# Minibinder variants against an HTH cro/C1-type protein

The target was a bacterial HTH cro/C1-type domain-containing protein.

Target sequence: MSMKNPPHPGLVVLGECIEPFGLSITDAATALGVTRNTLSELVNGKRGISPEMAVRLAKVFGGTEDGWLVQQAHYELAQVRRDQIKVRRLHVA

Starting binder sequence: GVTLKDAQDEIKKLSPKDMEKAIELLIKLVKEAGGSTDFLKELYEEFKKADKKEKLIIFKQALVEFYQFLRTEKGLSKSEAAAAALKVMKAVR

In silico complex, binder last:
Amino acid sequence: MSMKNPPHPGLVVLGECIEPFGLSITDAATALGVTRNTLSELVNGKRGISPEMAVRLAKVFGGTEDGWLVQQAHYELAQVRRDQIKVRRLHVA
Amino acid sequence: GVTLKDAQDEIKKLSPKDMEKAIELLIKLVKEAGGSTDFLKELYEEFKKADKKEKLIIFKQALVEFYQFLRTEKGLSKSEAAAAALKVMKAVR
């Protein structure tokens, strides 16, 4: 689902995978095979979902690898300041 | 309605044998709903081999997979998905 102001993907990981059944950040990080600091940075919005992390999330929590990557892409596109991009379409006729 | 805390509190009441039965029921329910059970079946096999601490973590992973299935493939709200998880846990206790 694409939102105009989507939450940072790490907040989605926190709210959909970690918090629903009370996993600690430490236990979730252990399951994902990453450091607690790495997962903490993700869920606090300081790190995005890399392709490797998308694979880990799918393996540990289910879902699809590309589903996580698409969510990251939608978030990143939503951050673009389109009014600051000054370009001109090439004239072809 | 049912909160995520209600479901988290119910986990504390389950024995490892209750958790095992719950994962079996989760597999049955996802299969009946037309979902893939491959991930849950892998978790079930890991659960049976795990020590008590690891069993709890694996059980929470299984609940997350079920929750995500209901949220993404069946379109249930957070409250509805949590209520379904709670119902499963109460049924095996």
């Amino acid at each position: 689902m694409s939102m105009k102001n989507p939450p940072h993907p790490g907040l989605v990981v926190l709210g959909e995978c970690i918090e629903p059944f009370g996993l600690s950040i430490t236990d979730a990080a252990t399951a994902l095979g990453v450091t607690r600091n790495t997962l903490s940075e993700l869920v606090n919005g300081k790190r995005g979902i890399s392709p490797e992390m998308a694979v880990r999330l799918a393996k540990v929590f289910g879902g699809t690898e590309d589903g996580w990557l698409v969510q990251q892409a939608h978030y990143e596109l939503a951050q673009v300041r389109r009014d600051q991009i000054k370009v001109r379409r090439l004239h072809v006729a | 309605g049912v909160t995520l805390k209600d479901a988290q509190d119910e986990i504390k009441k389950l024995s490892p044998k209750d958790m095992e039965k719950a994962i079996e029921l989760l597999i049955k329910l996802v299969k009946e709903a037309g979902g893939s059970t491959d991930f849950l079946k892998e978790l079930y096999e890991e659960f049976k081999k795990a020590d008590k601490k690891e069993k709890l973590i694996i059980f929470k992973q299984a609940l997350v997979e079920f929750y995500q299935f209901l949220r993404t493939e069946k379109g249930l709200s957070k409250s509805e998905a949590a209520a379904a998880a709670l119902k499963v846990m109460k049924a095996v206790r």

All structures and effects on binding described here were computed rather than measured.

## Trial 1

The mutations F39I, I57Q, L63R and E65K lowered predicted affinity relative to the starting design, which remained the parent. The variant could not be placed reliably. Binder L63 had lain against target F21, where arginine may be unwelcome, but no mutation was isolated.

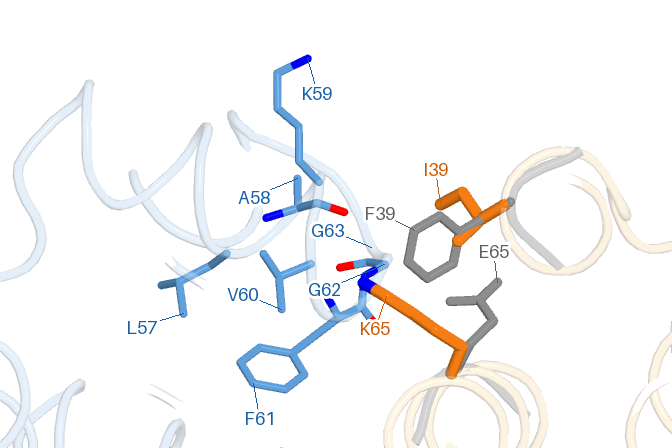
F39I and E65K overlaid on the parent's pose near target K59 to G63, with old side chains gray, new ones orange and target residues blue. Here and below, any dashes link polar atoms that lie close in one sampled model; a bond that most other predictions lack is treated as absent in the text.

## Trial 2

With Q61I, predicted affinity rose sharply. On binder helix 4, glutamine had hydrogen-bonded to the backbone of target V60; isoleucine instead packed against target V60 and F61. This nonpolar patch apparently suited a hydrophobic partner better, although binder V64 lost contact with target F61. Q61I was carried forward.

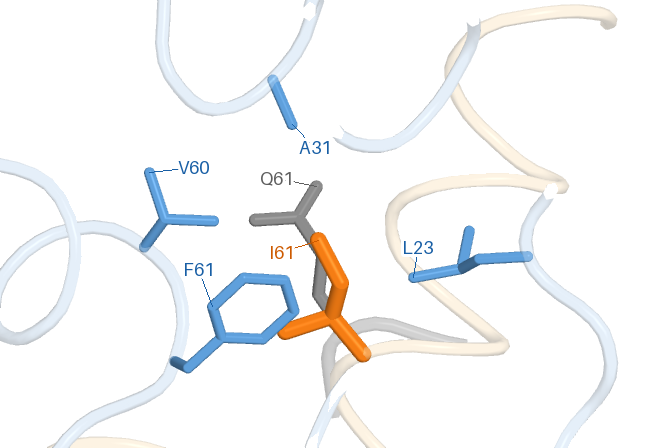
Q61I beside target L23, A31, V60 and F61.

## Trial 3

The pair Q8Y and L63E was far inferior by the score and gave no dependable pose. Binder Q8 had hydrogen-bonded to the backbone of target E19 and P20. Losing that amide, or placing a charge against target F21, could have been responsible.

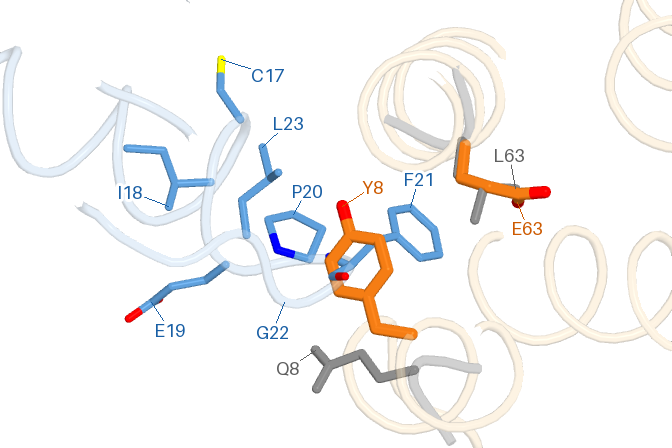
Q8Y and L63E overlaid on the parent's pose near target E19 to G22.

## Trial 4

Predicted affinity fell steeply with Q8Y, I57A, I61L and A85G. The binding mode was uncertain, leaving the cause open. Besides replacing the Q8 amide, the mutations shrank or reshaped binder side chains that had met target D27, V60, F61 and F21.

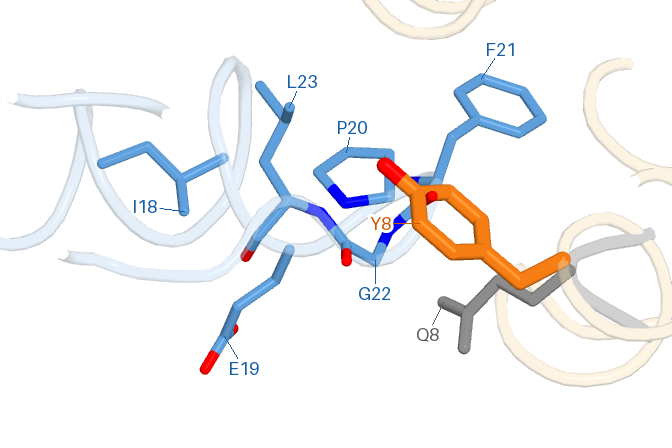
Q8Y superimposed on the parent's pose beside target E19 to G22.

## Trial 5

Combining Q8H, F39I, L63F and A85L caused a large fall in predicted affinity. Binder L63 and A85 had both touched target F21, so enlarging them together may have crowded its ring, though there was no trustworthy pose to confirm this.

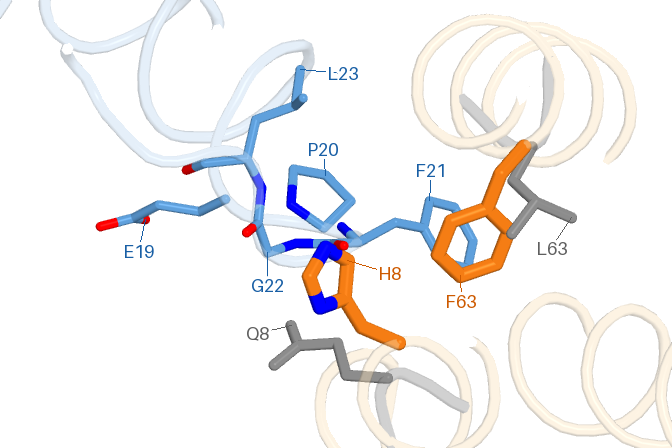
Q8H and L63F laid onto the parent's pose around target P20 and F21.

## Trial 6

The variant with L4M, A7L, L63K and Y67P scored as far inferior, and its placement was unresolved. All four original residues had contacted target F21. Lysine brought charge into that cluster, and proline may have distorted binder helix 4.

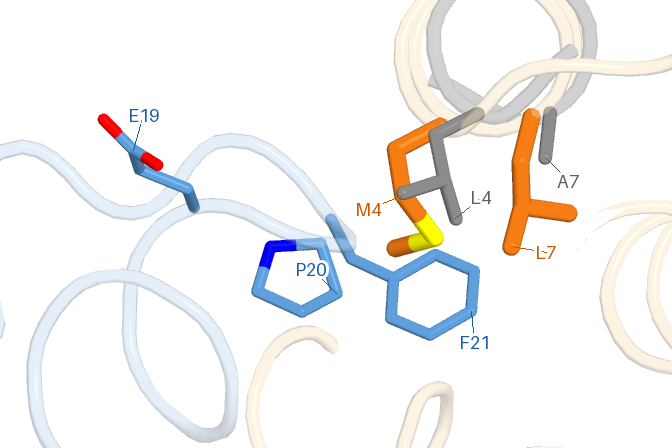
L4M and A7L overlaid on the parent's pose near target E19, P20 and F21.

## Trial 7

K60Q alone lowered predicted affinity. The helix 4 lysine had lain along target F21, G22 and L23 and hydrogen-bonded to the G22 backbone. Glutamine added a bond to the F21 backbone but packed only against L23, suggesting that lysine's long chain or its charge was worth more than another hydrogen bond.

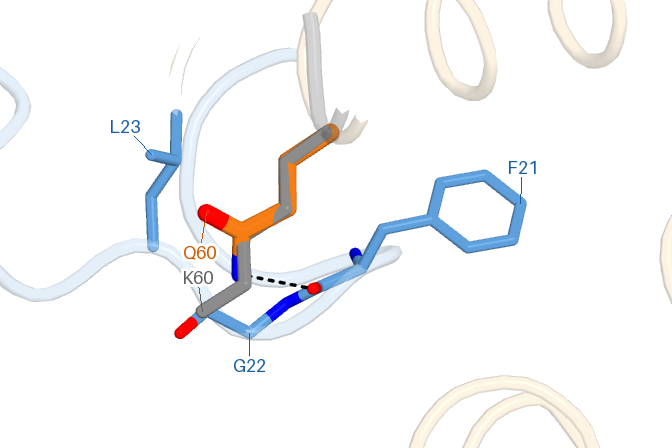
K60Q next to target F21, G22 and L23.

## Trial 8

L4I with L63D sent predicted affinity sharply down, and no reliable complex emerged. The two binder leucines had covered target P20 and F21. Isoleucine preserved nonpolar character, making aspartate beside the aromatic ring the likelier cause.

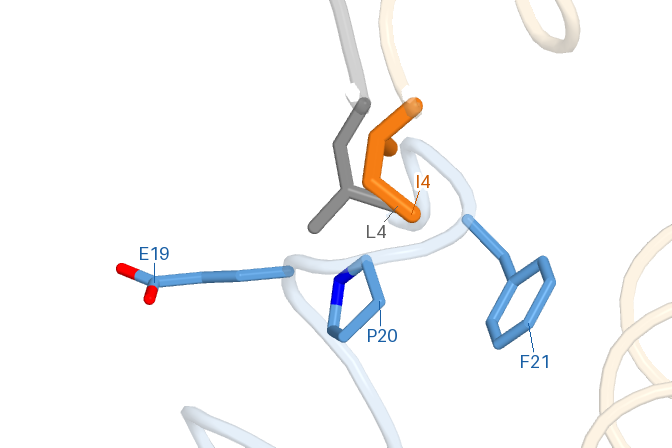
L4I near target E19, P20 and F21.

## Trial 9

Together, F39Y and Y67L were far inferior by the score. On binder helix 3, Y39 traded packing against target F61 and G62 for packing and backbone hydrogen bonds at K59 and V60. Binder L67 still met target P20 and F21, while binder Q68 lost a hydrogen bond to target E16. Poorer aromatic packing at either site may have mattered.

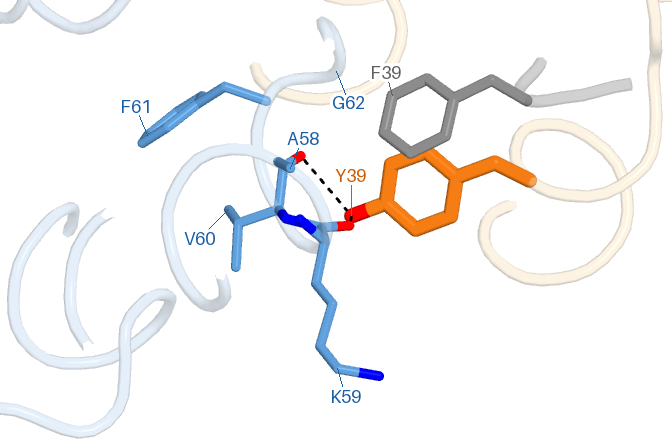
F39Y alongside target K59 to G62.

## Trial 10

After L4D and L63V, predicted affinity fell markedly. Binder D4 left target F21 and only grazed P20. The shorter V63 still reached target F21, but binder K60 no longer did. Thinner coverage of that ring was a plausible cause.

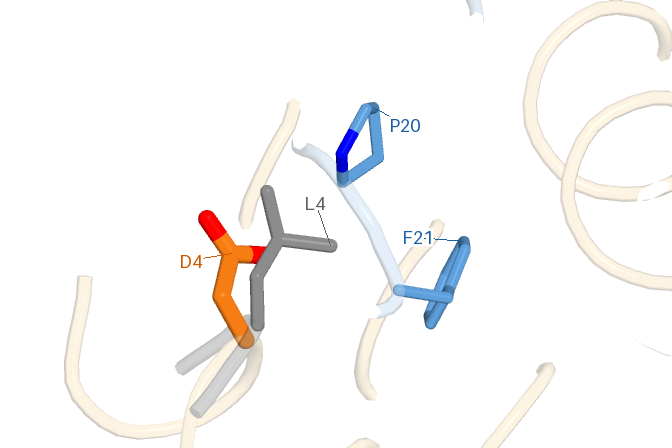
L4D beside target P20 and F21.

## Trial 11

E65W and A85L raised predicted affinity. On helix 4, glutamate had scarcely reached target F61, whereas tryptophan rested against F61 and G62. On helix 5, L85 touched target F21 as alanine had. Binder I61 gained target L23 and A31, and binder V64 regained F61, although binder A7 and Q8 lost contacts. Broader nonpolar packing probably helped, and both mutations entered the parent.

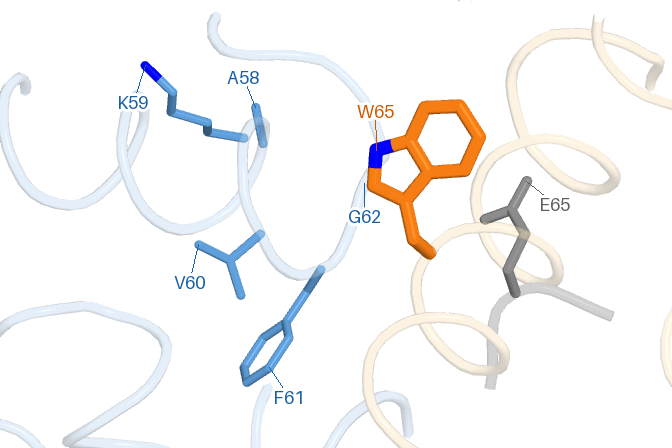
E65W near target V60, F61 and G62.

## Trial 12

L4S left predicted affinity essentially unchanged. Serine on helix 1 kept target P20 but lost F21, while binder Q8 recovered contact with F21 and its bond to the target E19 backbone, perhaps compensating. The parent kept L4.

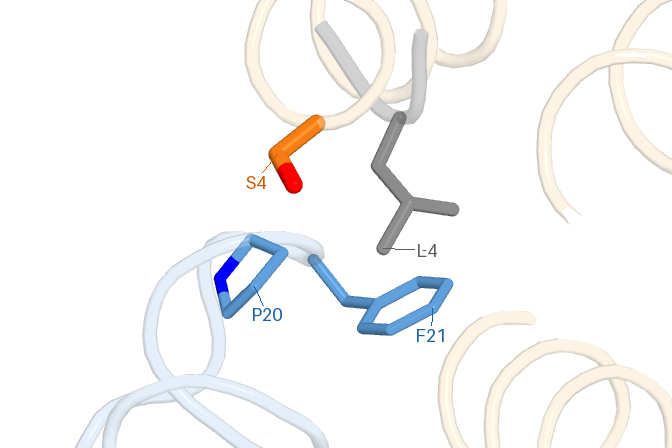
L4S next to target P20 and F21.

## Trial 13

By the score, Q68M was level with the parent and was not retained. Methionine on helix 4 met target C17, F61 and G62, just as glutamine had. Binder W65 lost its packing against target F61 and G62 at no evident net cost.

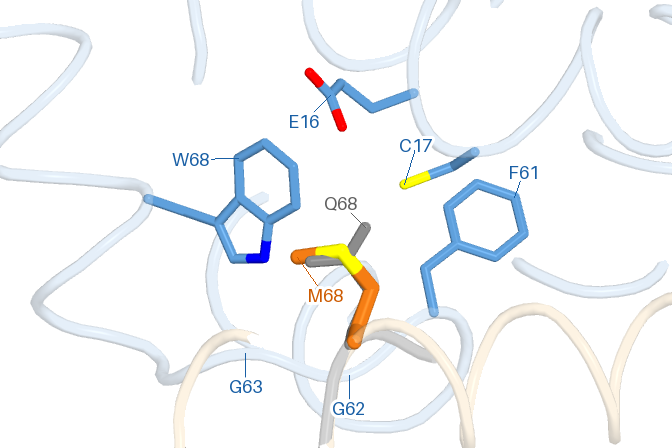
Q68M among target C17, F61, G62 and W68.

## Trial 14

The combination L4D, F39R, Q68M and L85A was superior by the score and became the parent. Binder R39 kept phenylalanine's contact with target V60 and added hydrogen bonds to the K59 and V60 backbone, at a helix end where positive charge is often favorable. Binder M68 exchanged target C17 for W68. With alanine restored at 85, binder A7 and Q8 again touched target F21.

Against this, binder D4 lost F21 and sat near the like-charged target E19, and binder I61 and W65 shed some packing. No single mutation could be credited.

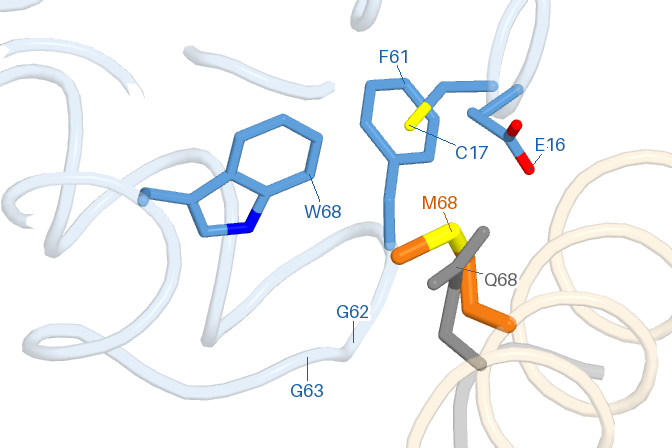
Q68M with target C17, F61, G62 and W68.

## Trial 15

Predicted affinity held about steady with I57S, which was not kept. Both side chains touched target D27 from helix 4, suggesting that hydrophobic bulk added little beside this acidic residue.

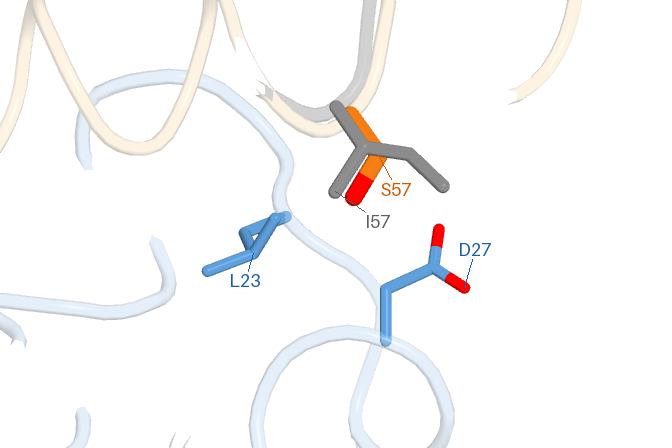
I57S near target L23 and D27.

## Trial 16

The set D4K, T37V, V64Q and W65T proved inferior by the score. Binder K4 formed a salt bridge with target E19, Q64 bonded to the target backbone at E16, C17 and F21, and T65 to that of V60. Binder position 37 made no steady contact either way.

However, tryptophan's packing against target F61 disappeared, as did the bond from binder Q8 to target E19 and the salt bridge from binder K78 to target E16. The new polar contacts may not have repaid these losses and the cost of burying an amide.

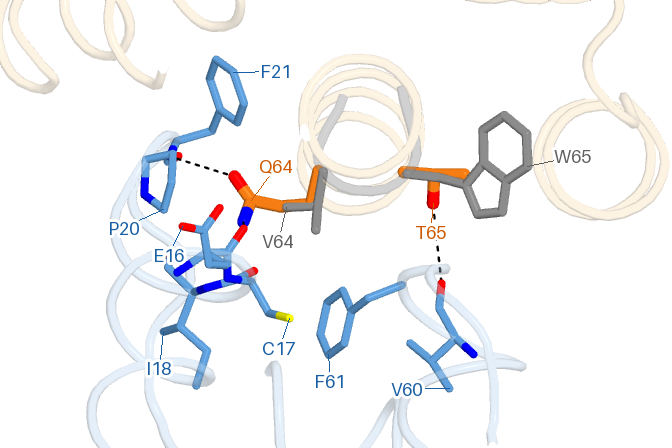
V64Q and W65T facing target E16, C17, F21, V60 and F61.

## The best design and what the predictions favor

The trial 14 variant was best overall and far superior to the start by the score. It carried L4D, F39R, Q61I, E65W and Q68M.

Final binder sequence: GVTDKDAQDEIKKLSPKDMEKAIELLIKLVKEAGGSTDRLKELYEEFKKADKKEKLIIFKIALVWFYMFLRTEKGLSKSEAAAAALKVMKAVR

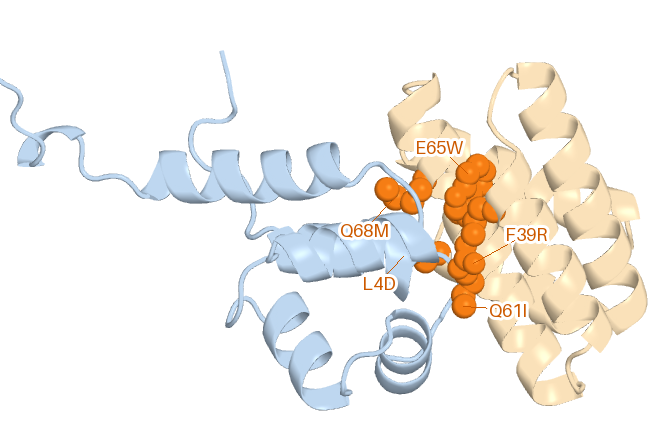
The final complex, with the target pale blue, the binder pale orange and side chains that differ from the start as orange spheres.

The predictions favored nonpolar coverage of target F21 and F61, mostly from binder helix 4. Isoleucine at binder position 61 had the clearest support, as a large gain from a lone mutation. Binder A7, I11, L63, V64, Y67 and A85 surrounded target F21, while binder V64, W65 and M68 covered target F61. Tryptophan at 65 and methionine at 68 featured in gains only alongside other mutations.

Around this core, the best design bonded to the target backbone through binder Q8, R39 and K60, with lysine preferred to glutamine at 60. Binder R71 and K78 paired with target E16 but were never varied. Binder positions 4 and 57 each tolerated serine.

The predictions argued against disturbing the residues around target F21. Every variant that replaced binder L63, whether with a charged or a nonpolar residue, was inferior, as was every one that replaced Q8, V64 or Y67, though none of these was mutated alone. Extra hydrogen bonds were generally not favored when they came at the expense of nonpolar packing.